Nanobody variants against a bacterial AAA+ ATPase domain-containing protein

Our target is a bacterial AAA+ ATPase domain-containing protein: MSVDTLKHAGHTPHILITGLPGVGKTTLIRDLAKRLAEYRPAGFYTEEIRNEQGIREGFRLMTLCGRQLVLSHIHHPGPYHVSRYGVDVPGFEQLLGELDLRHAQSRLIVIDEIGKMECFSRRFREDVTALLNQQSMLVATIALKGEGFIRQVKDRPDCRLVMVTRENRDHLTSDLSTELENSLREGTSPHGS

Our starting nanobody, numbered sequentially along its chain, is: EVQLLESGGGEVQPGGSLRLSCAASGFTLRIPSMSWYRQAPGKQREWVSTINDGGTTSYAESVKGRFTISRDNAKNTLYLQMSSLRAEDTAVYYCAAKVDDPRRFSTLSYWGQGTLVTVKP

Predicted complex (target, then binder):
């Protein structure tokens, strides 16, 4: 099995980064976006919200253009929960409408994370599906475990699923950034369409 | 050598049915997921349907209720039963297989050459 098999398909796959919680997925995808800054990536990251005692109370979504949203919090009311965190699905869907990632002018879209919280949103699932069907390169972190949409995305042959481990994380940022830079520099239709 | 070979394409009238097949050969390990994609003239390749090795299926919204994906693990063959065909279903249909590559801690995908489906007006 070889990289030439992917080239025979006539397109460069989207990159999905998965791994155990805390292994460094968010750091990796942020480093990739930083190294590829000349391609002006669009999208968002998530980060933890911690109280003064360092206890995690939720997650904040941070867009690359500077917008923010409290995605989830222990005090957020409503029907959508992951563990003890309530998820602000309506607020998330409003932010997705403002971002309009399907029509972003960037050839590089970064999403951290395709996870259980984000996948409560039908709008998010539709946006990810549309992005996967477009020429823009999607680079995303994706939950290690998950059913439904998360599994469907992982199963797609136009996505390359990459597992981050302690053994490989030292080299992954460099290897992936080189592969992505080569794909983005060629900038043409890699699928022959 | 690993190969995916599609067959079963052809011309059909609107409302008609076709069954596509994809024979997989040269694989030494089980195939965790297999999919159908299609590419209409002048358009991007789009996902149609996926079936995983546990039998779970998923479909693009545009084909739900009209297309059925299945696989025969004994023959390593993927099928797409298409019914209620429409002009917009005209495309080259591609089979794809996704396998694990544990040596690189990643996955690899293999694609067939495609079979043409034409729905005549």
């Amino acid at each position: 099995m070889s990289v030439d098999t992917l080239k025979h398909a006539g397109h460069t796959p989207h990159i999905l980064i998965t791994g155990l919680p805390g292994v460094g997925k968010t750091t990796l995808i942020r480093d990739l976006a930083k190294r590829l800054a000349e391609y002006r990536p669009a999208g968002f990251y998530t980060e933890e919200i911690r109280n003064e005692q360092g206890i995690r109370e939720g997650f904040r979504l941070m867009t690359l253009c500077g917008r923010q949203l409290v995605l989830s919090h222990i005090h957020h009311p409503g029907p959508y929960h992951v563990s003890r965190y309530g998820v602000d699905v309506p607020g998330f869907e409003q932010l997705l409408g403002e971002l309009d990632l399907r029509h972003a002018q960037s050839r590089l879209i970064v999403i951290d994370e395709i996870g259980k919280m984000e996948c409560f949103s039908r709008r998010f699932r539709e946006d990810v599906t549309a992005l996967l069907n477009q020429q823009s390169m999607l680079v995303a972190t994706i939950a290690l475990k998950g059913e439904g949409f998360i599994r469907q995305v992982k199963d797609r042959p136009d996505c390359r699923l990459v597992m981050v481990t302690r053994e490989n994380r030292d080299h992954l940022t460099s290897d992936l950034s080189t592969e992505l830079e080569n794909s983005l520099r060629e900038g043409t239709s890699p699928h022959g369409s | 050598e690993v190969q995916l070979l599609e067959s079963g394409g052809g011309e059909v009238q609107p409302g008609g049915s076709l069954r596509l097949s994809c024979a997989a050969s040269g694989f030494t390990l089980r195939i965790p997921s297999m999919s159908w994609y299609r590419q209409a003239p002048g358009k991007q390749r789009e996902w149609v349907s996926t079936i995983n090795d546990g039998g779970t299926t998923s479909y693009a919204e545009s084909v739900k209720g009209r297309f059925t994906i299945s696989r025969d693990n004994a023959k390593n063959t993927l099928y797409l039963q298409m019914s209620s065909l429409r002009a917009e279903d005209t495309a080259v249909y591609y089979c794809a297989a996704k396998v694990d590559d544990p040596r690189r801690f990643s996955t690899l995908s293999y694609w067939g050459q495609g079979t043409l489906v034409t729905v005549k007006p």

All the structures and binding changes here are computed predictions, with nothing measured in the lab.

We begin with S to V at position 106, in CDR3. Benchmarked against the parent sequence, this variant ranks far lower for predicted binding. The serine rests against target V162, whereas with valine the nanobody cannot be placed reliably. Perhaps a branched side chain fits poorly here. We keep serine.

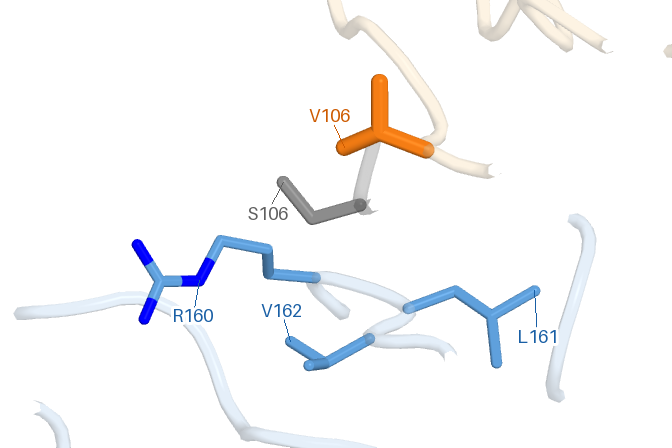
S to V at position 106 near target R160, L161 and V162, with the old side chain gray, the new one orange and target residues blue. These views use one predicted model apiece and draw its polar contacts as dashes; only those that persist from model to model count as bonds in the text.

Next is S to A at position 33, in CDR1. Basically, this pushes predicted binding upward. Alanine still lies against target D155 but gives up serine's hydrogen bond to that residue's backbone, and binder W111 loses contact with target A9. The hydroxyl may not have repaid the cost of shedding its water. A33 joins the parent sequence.

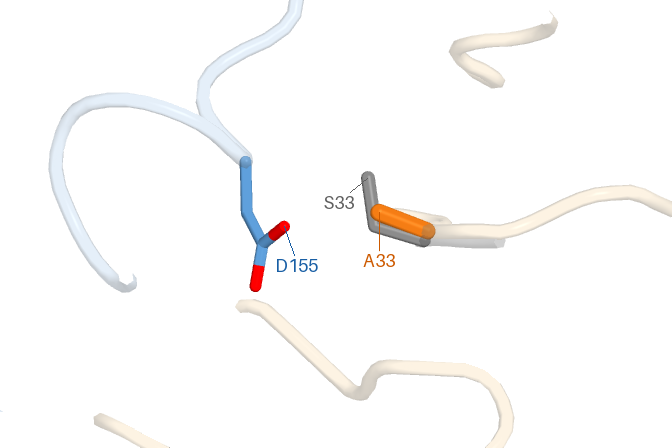
S to A at position 33, beside target D155.

So here's the deal with S to L at position 58, in CDR2: it is predicted to bind far worse. Serine sits against Q152 in a target helix, and leucine leaves no dependable model of the complex, possibly because it needs more room. Serine stays.

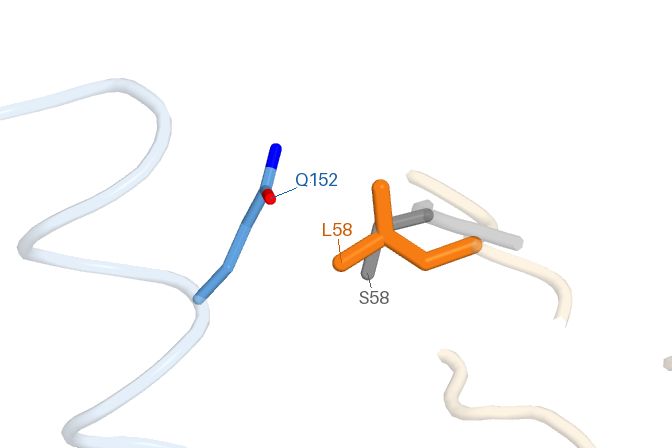
S to L at position 58, beside target Q152.

The predicted effect of T to N at position 50, also in CDR2, is detrimental. Threonine only grazes target D155, and asparagine grazes both D155 and P157. Binder W111 even gains a backbone hydrogen bond to target H8, so the contacts don't explain the decline. We keep threonine.

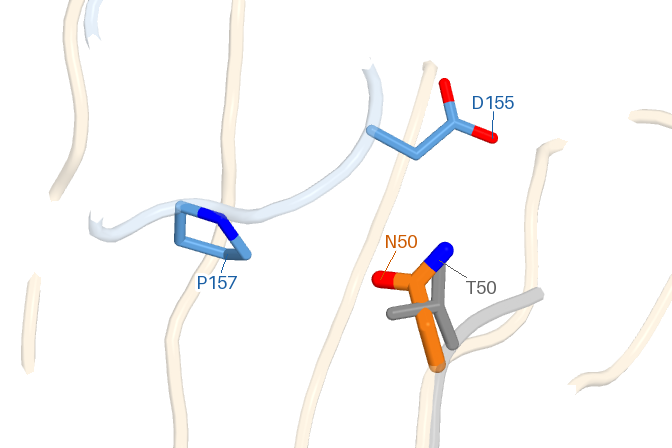
T to N at position 50, with target D155 and P157.

Grafting Y to I at position 110 onto the parent sequence greatly loosens its modelled grip. This CDR3 tyrosine leans on target L6, while isoleucine finds no lasting partner, perhaps for lack of the ring's reach. Elsewhere, binder D53 gains a salt bridge to target R151, and binder K98 stops packing against target R156. Tyrosine stays.

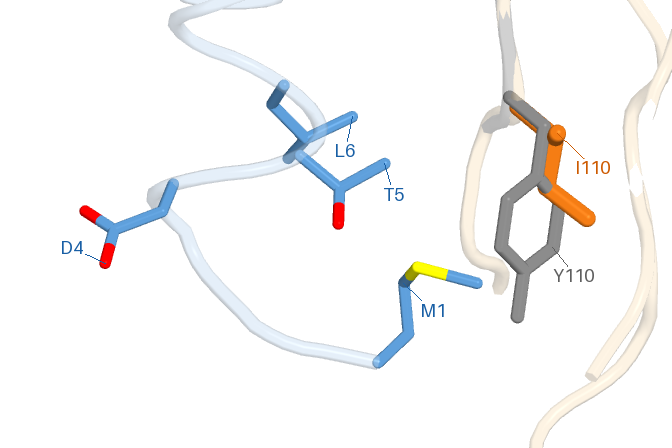
Y to I at position 110, with target M1, D4, T5 and L6.

Now take F to L at position 105, in CDR3. Set against the parent sequence, this variant ranks higher for predicted binding. Both residues hydrogen bond to target M163, backbone to backbone, so that link needs no aromatic ring. Binder D53 gains its salt bridge to target R151, though that also appeared in the previous variant and is hardly a full explanation. We carry L105 forward.

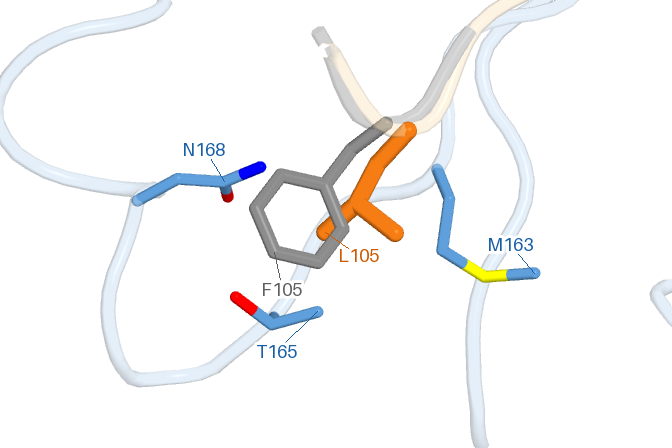
F to L at position 105, with target M163, T165 and N168.

Here we pair R to P at position 30, in CDR1, with S to E at position 106. Together they push predicted binding sharply downward. Position 30 has no stable target contact either way. Glutamate keeps the contact with target V162 and adds a salt bridge to target R160, while binder K98 comes away from target P157. Proline might distort CDR1, but this variant cannot separate the mutations, and we adopt neither.

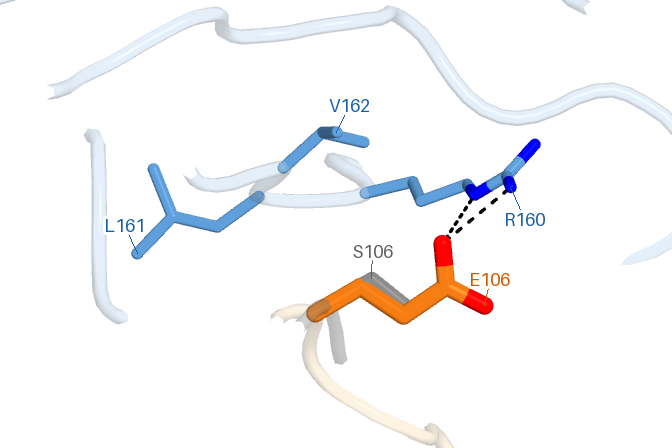
S to E at position 106, with target R160, L161 and V162.

What about A to M at position 96, at the base of CDR3? It is expected to bind far worse. Alanine tucks against target P157, and with methionine no convincing bound arrangement emerges. The longer side chain probably crowds that proline, so alanine stays.

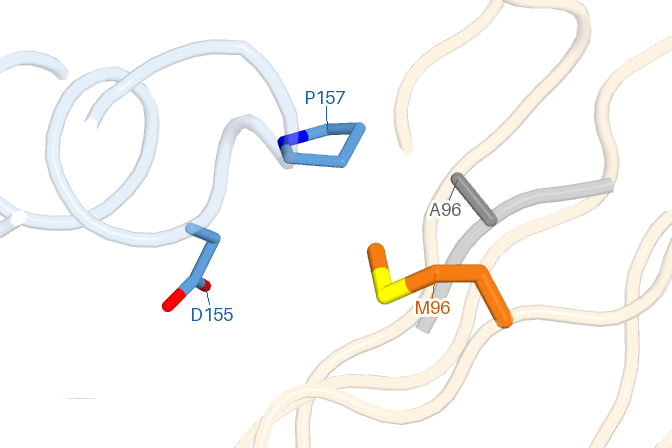
A to M at position 96, with target D155 and P157.

The combined effect of S to D at position 58 and A to E at position 97, in CDR3, is strongly detrimental to predicted binding. Aspartate only brushes target Q152, where serine sat snugly, and glutamate loses alanine's faint touch on target P157. Binder W47 also loses a backbone hydrogen bond to target N133. Either new negative charge could be responsible, and we take neither.

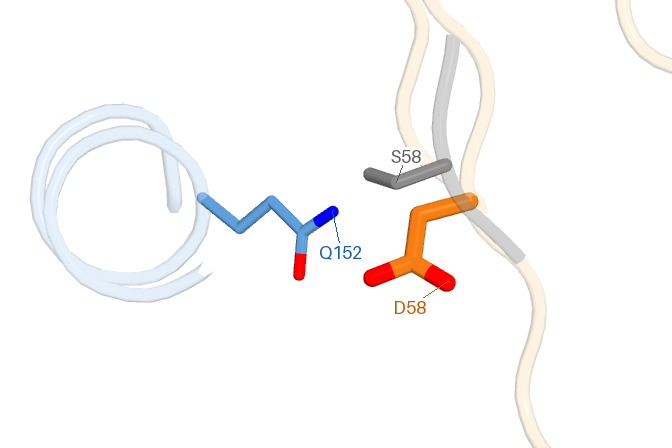
S to D at position 58, beside target Q152.

Putting S to T at position 58 and T to V at position 107 into the parent sequence greatly weakens its predicted hold. In the parent, binder S58 meets target Q152, and T107 in CDR3 lies against target L161, hydrogen bonding to its backbone through both backbone and hydroxyl. The variant has no trustworthy placement. Valine lacks that hydroxyl, but added bulk at 58 could matter too. Both are set aside.

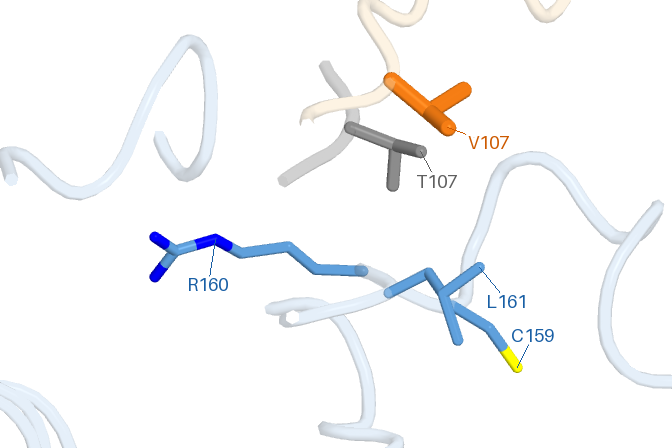
T to V at position 107, with target C159, R160 and L161.

We turn to K to Q at position 98, in CDR3. Compared with the parent sequence, it ranks lower for predicted binding. Glutamine preserves lysine's hydrogen bonds to the backbone of target K154, R156 and C159 and still rests on D155, but no longer packs against R156 or P157. The salt bridge from binder D53 to target R151 goes too. Lysine's length and positive charge plausibly suit this cluster of carbonyls better, and it stays.

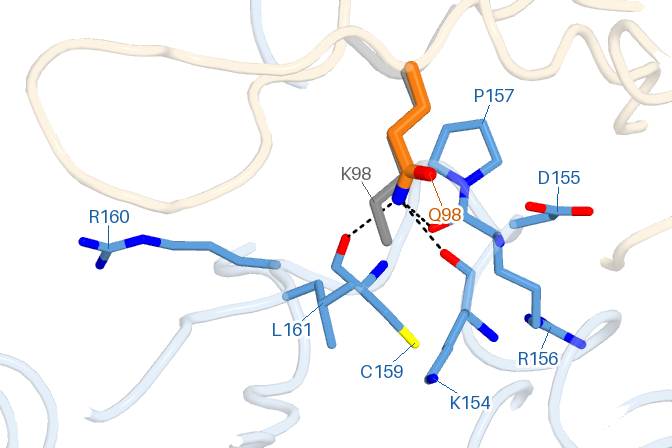
K to Q at position 98, with target K154 through P157 and C159 through L161.

Now we combine P to L at position 32, in CDR1, with S to E at position 106. Basically, the pair moves predicted binding upward. Neither residue at 32 holds a target contact, while glutamate again rests on target V162 and pairs with R160. Binder R45 gains a hydrogen bond to the backbone of target A9, binder W111 settles against A9, and binder K98 loses its packing against target R156. E106 has now appeared with opposite outcomes on the same parent, so its partner mutation matters, and we cannot credit the salt bridge alone. Both mutations go forward.

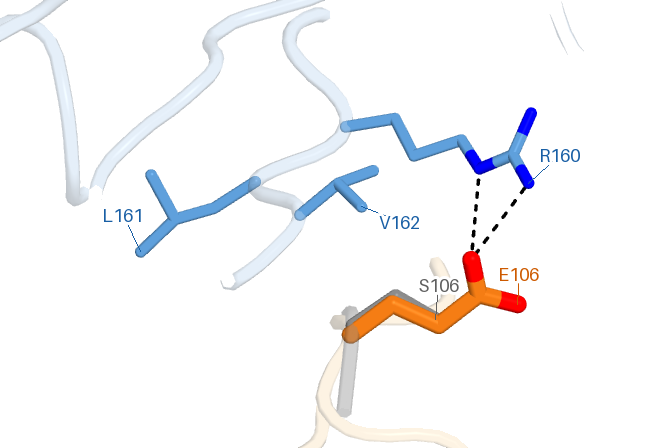
S to E at position 106, alongside target R160, L161 and V162.

Here's the deal with L to I at position 105: it is predicted to bind much worse. Both isomers lie against target M163 and keep the backbone hydrogen bond. Farther away, binder R45 and W111 let go of target A9, and binder W47 picks up target Q152. Branching nearer the backbone may shift how the nanobody sits. Leucine stays.

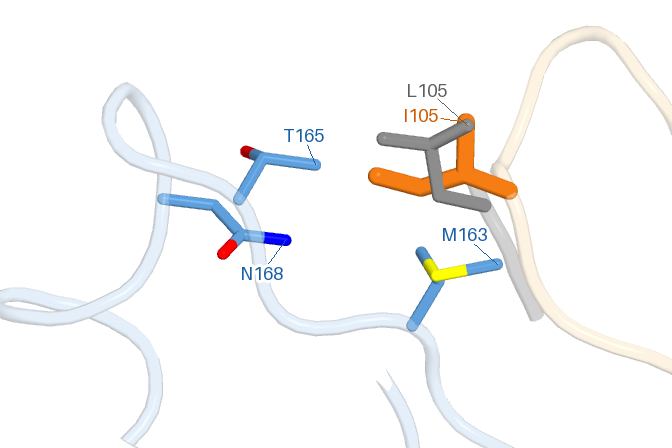
L to I at position 105, with target M163, T165 and N168.

The predicted effect of R to L at position 104 with L to I at position 108 is severely unfavorable. Neither CDR3 position engages the target consistently, before or after, and binder K98 regains its packing against target R156. The contacts leave this result unexplained, and we drop both mutations.

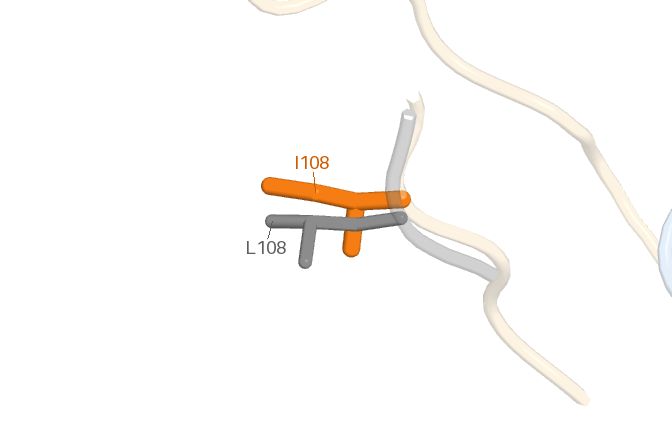
L to I at position 108, with no target residue close enough to draw.

Grafting D to N at position 101 onto the parent sequence improves its predicted grip. Neither side chain has a lasting target contact, so there is no direct explanation, though removing a charge might alter the shape CDR3 prefers. N101 is carried forward.

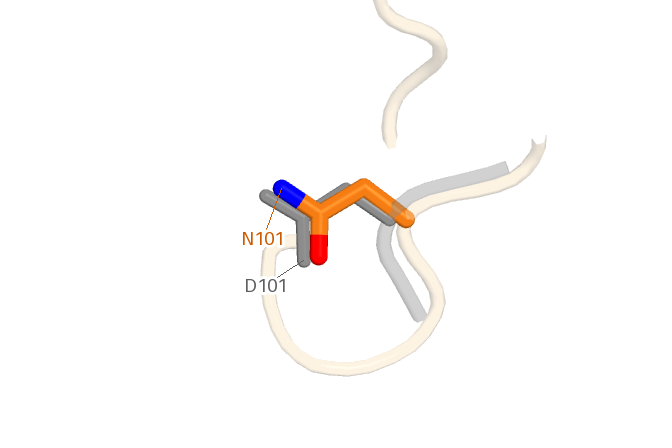
D to N at position 101, with no target residue near enough to show.

Then we have K to D at position 98. Benchmarked against the parent sequence, it ranks far lower for predicted binding. Lysine bonds to the backbone of target K154, R156 and C159 and lies against D155 and P157, while aspartate yields no reliable complex. A short, negative side chain is presumably a poor partner for carbonyl oxygens, since unlike lysine or glutamine it cannot donate hydrogen bonds. We keep lysine.

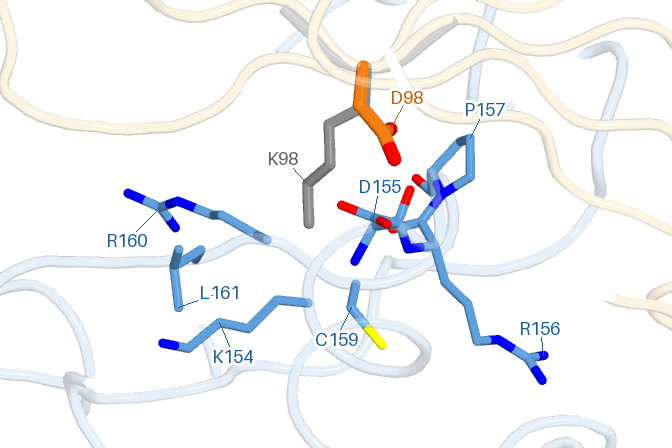
K to D at position 98, laid onto the parent's pose, with target residues including K154, R156 and C159.

Consider L to D at position 29, in CDR1. This leaves predicted binding about where it was. Neither residue keeps contact with the target, which may be why such a different side chain is tolerated. The parent sequence is unchanged.

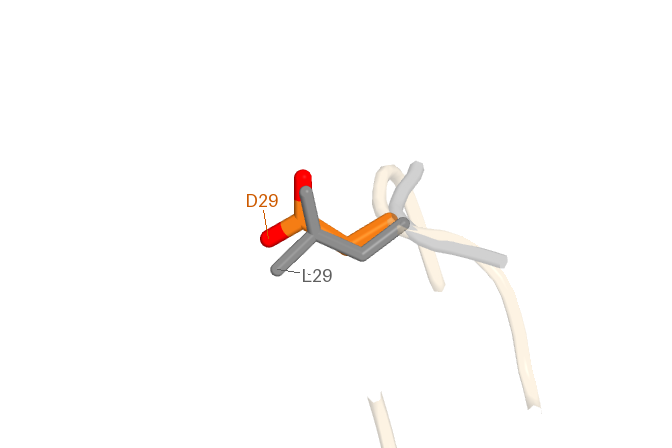
L to D at position 29, with no target residue close enough to draw.

The best design overall carries L32, A33, N101, L105 and E106, and ranks far above the start for predicted binding: EVQLLESGGGEVQPGGSLRLSCAASGFTLRILAMSWYRQAPGKQREWVSTINDGGTTSYAESVKGRFTISRDNAKNTLYLQMSSLRAEDTAVYYCAAKVDNPRRLETLSYWGQGTLVTVKP

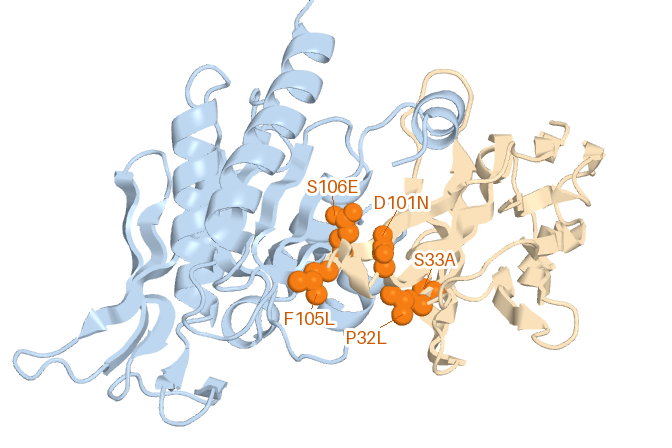
The final complex, with the target pale blue, the binder pale orange and side chains that differ from the start as orange spheres.

So what does this target want? The predictions favor a binder centered on the target's stretch from K154 to M163. Binder S35, Y37, A96, S109 and W111 gather around target P157, with a small residue preferred at 96. A long, positive hydrogen bond donor at binder position 98 suits the nearby target backbone. Binder L105 and T107 pair with the target strand at M163 and L161, while binder E106 and D53 offer negative charges to target R160 and R151, although neither salt bridge is tested alone.

On the binder, the predictions also favor alanine at 33, threonine at 50, serine at 58, asparagine at 101, tyrosine at 110, and leucine over phenylalanine or isoleucine at 105. They argue against bulk at 58 or 96, an acid at 98 and valine at 106. And they suggest care with loop residues that make no lasting contact, since those too can move predicted binding in either direction.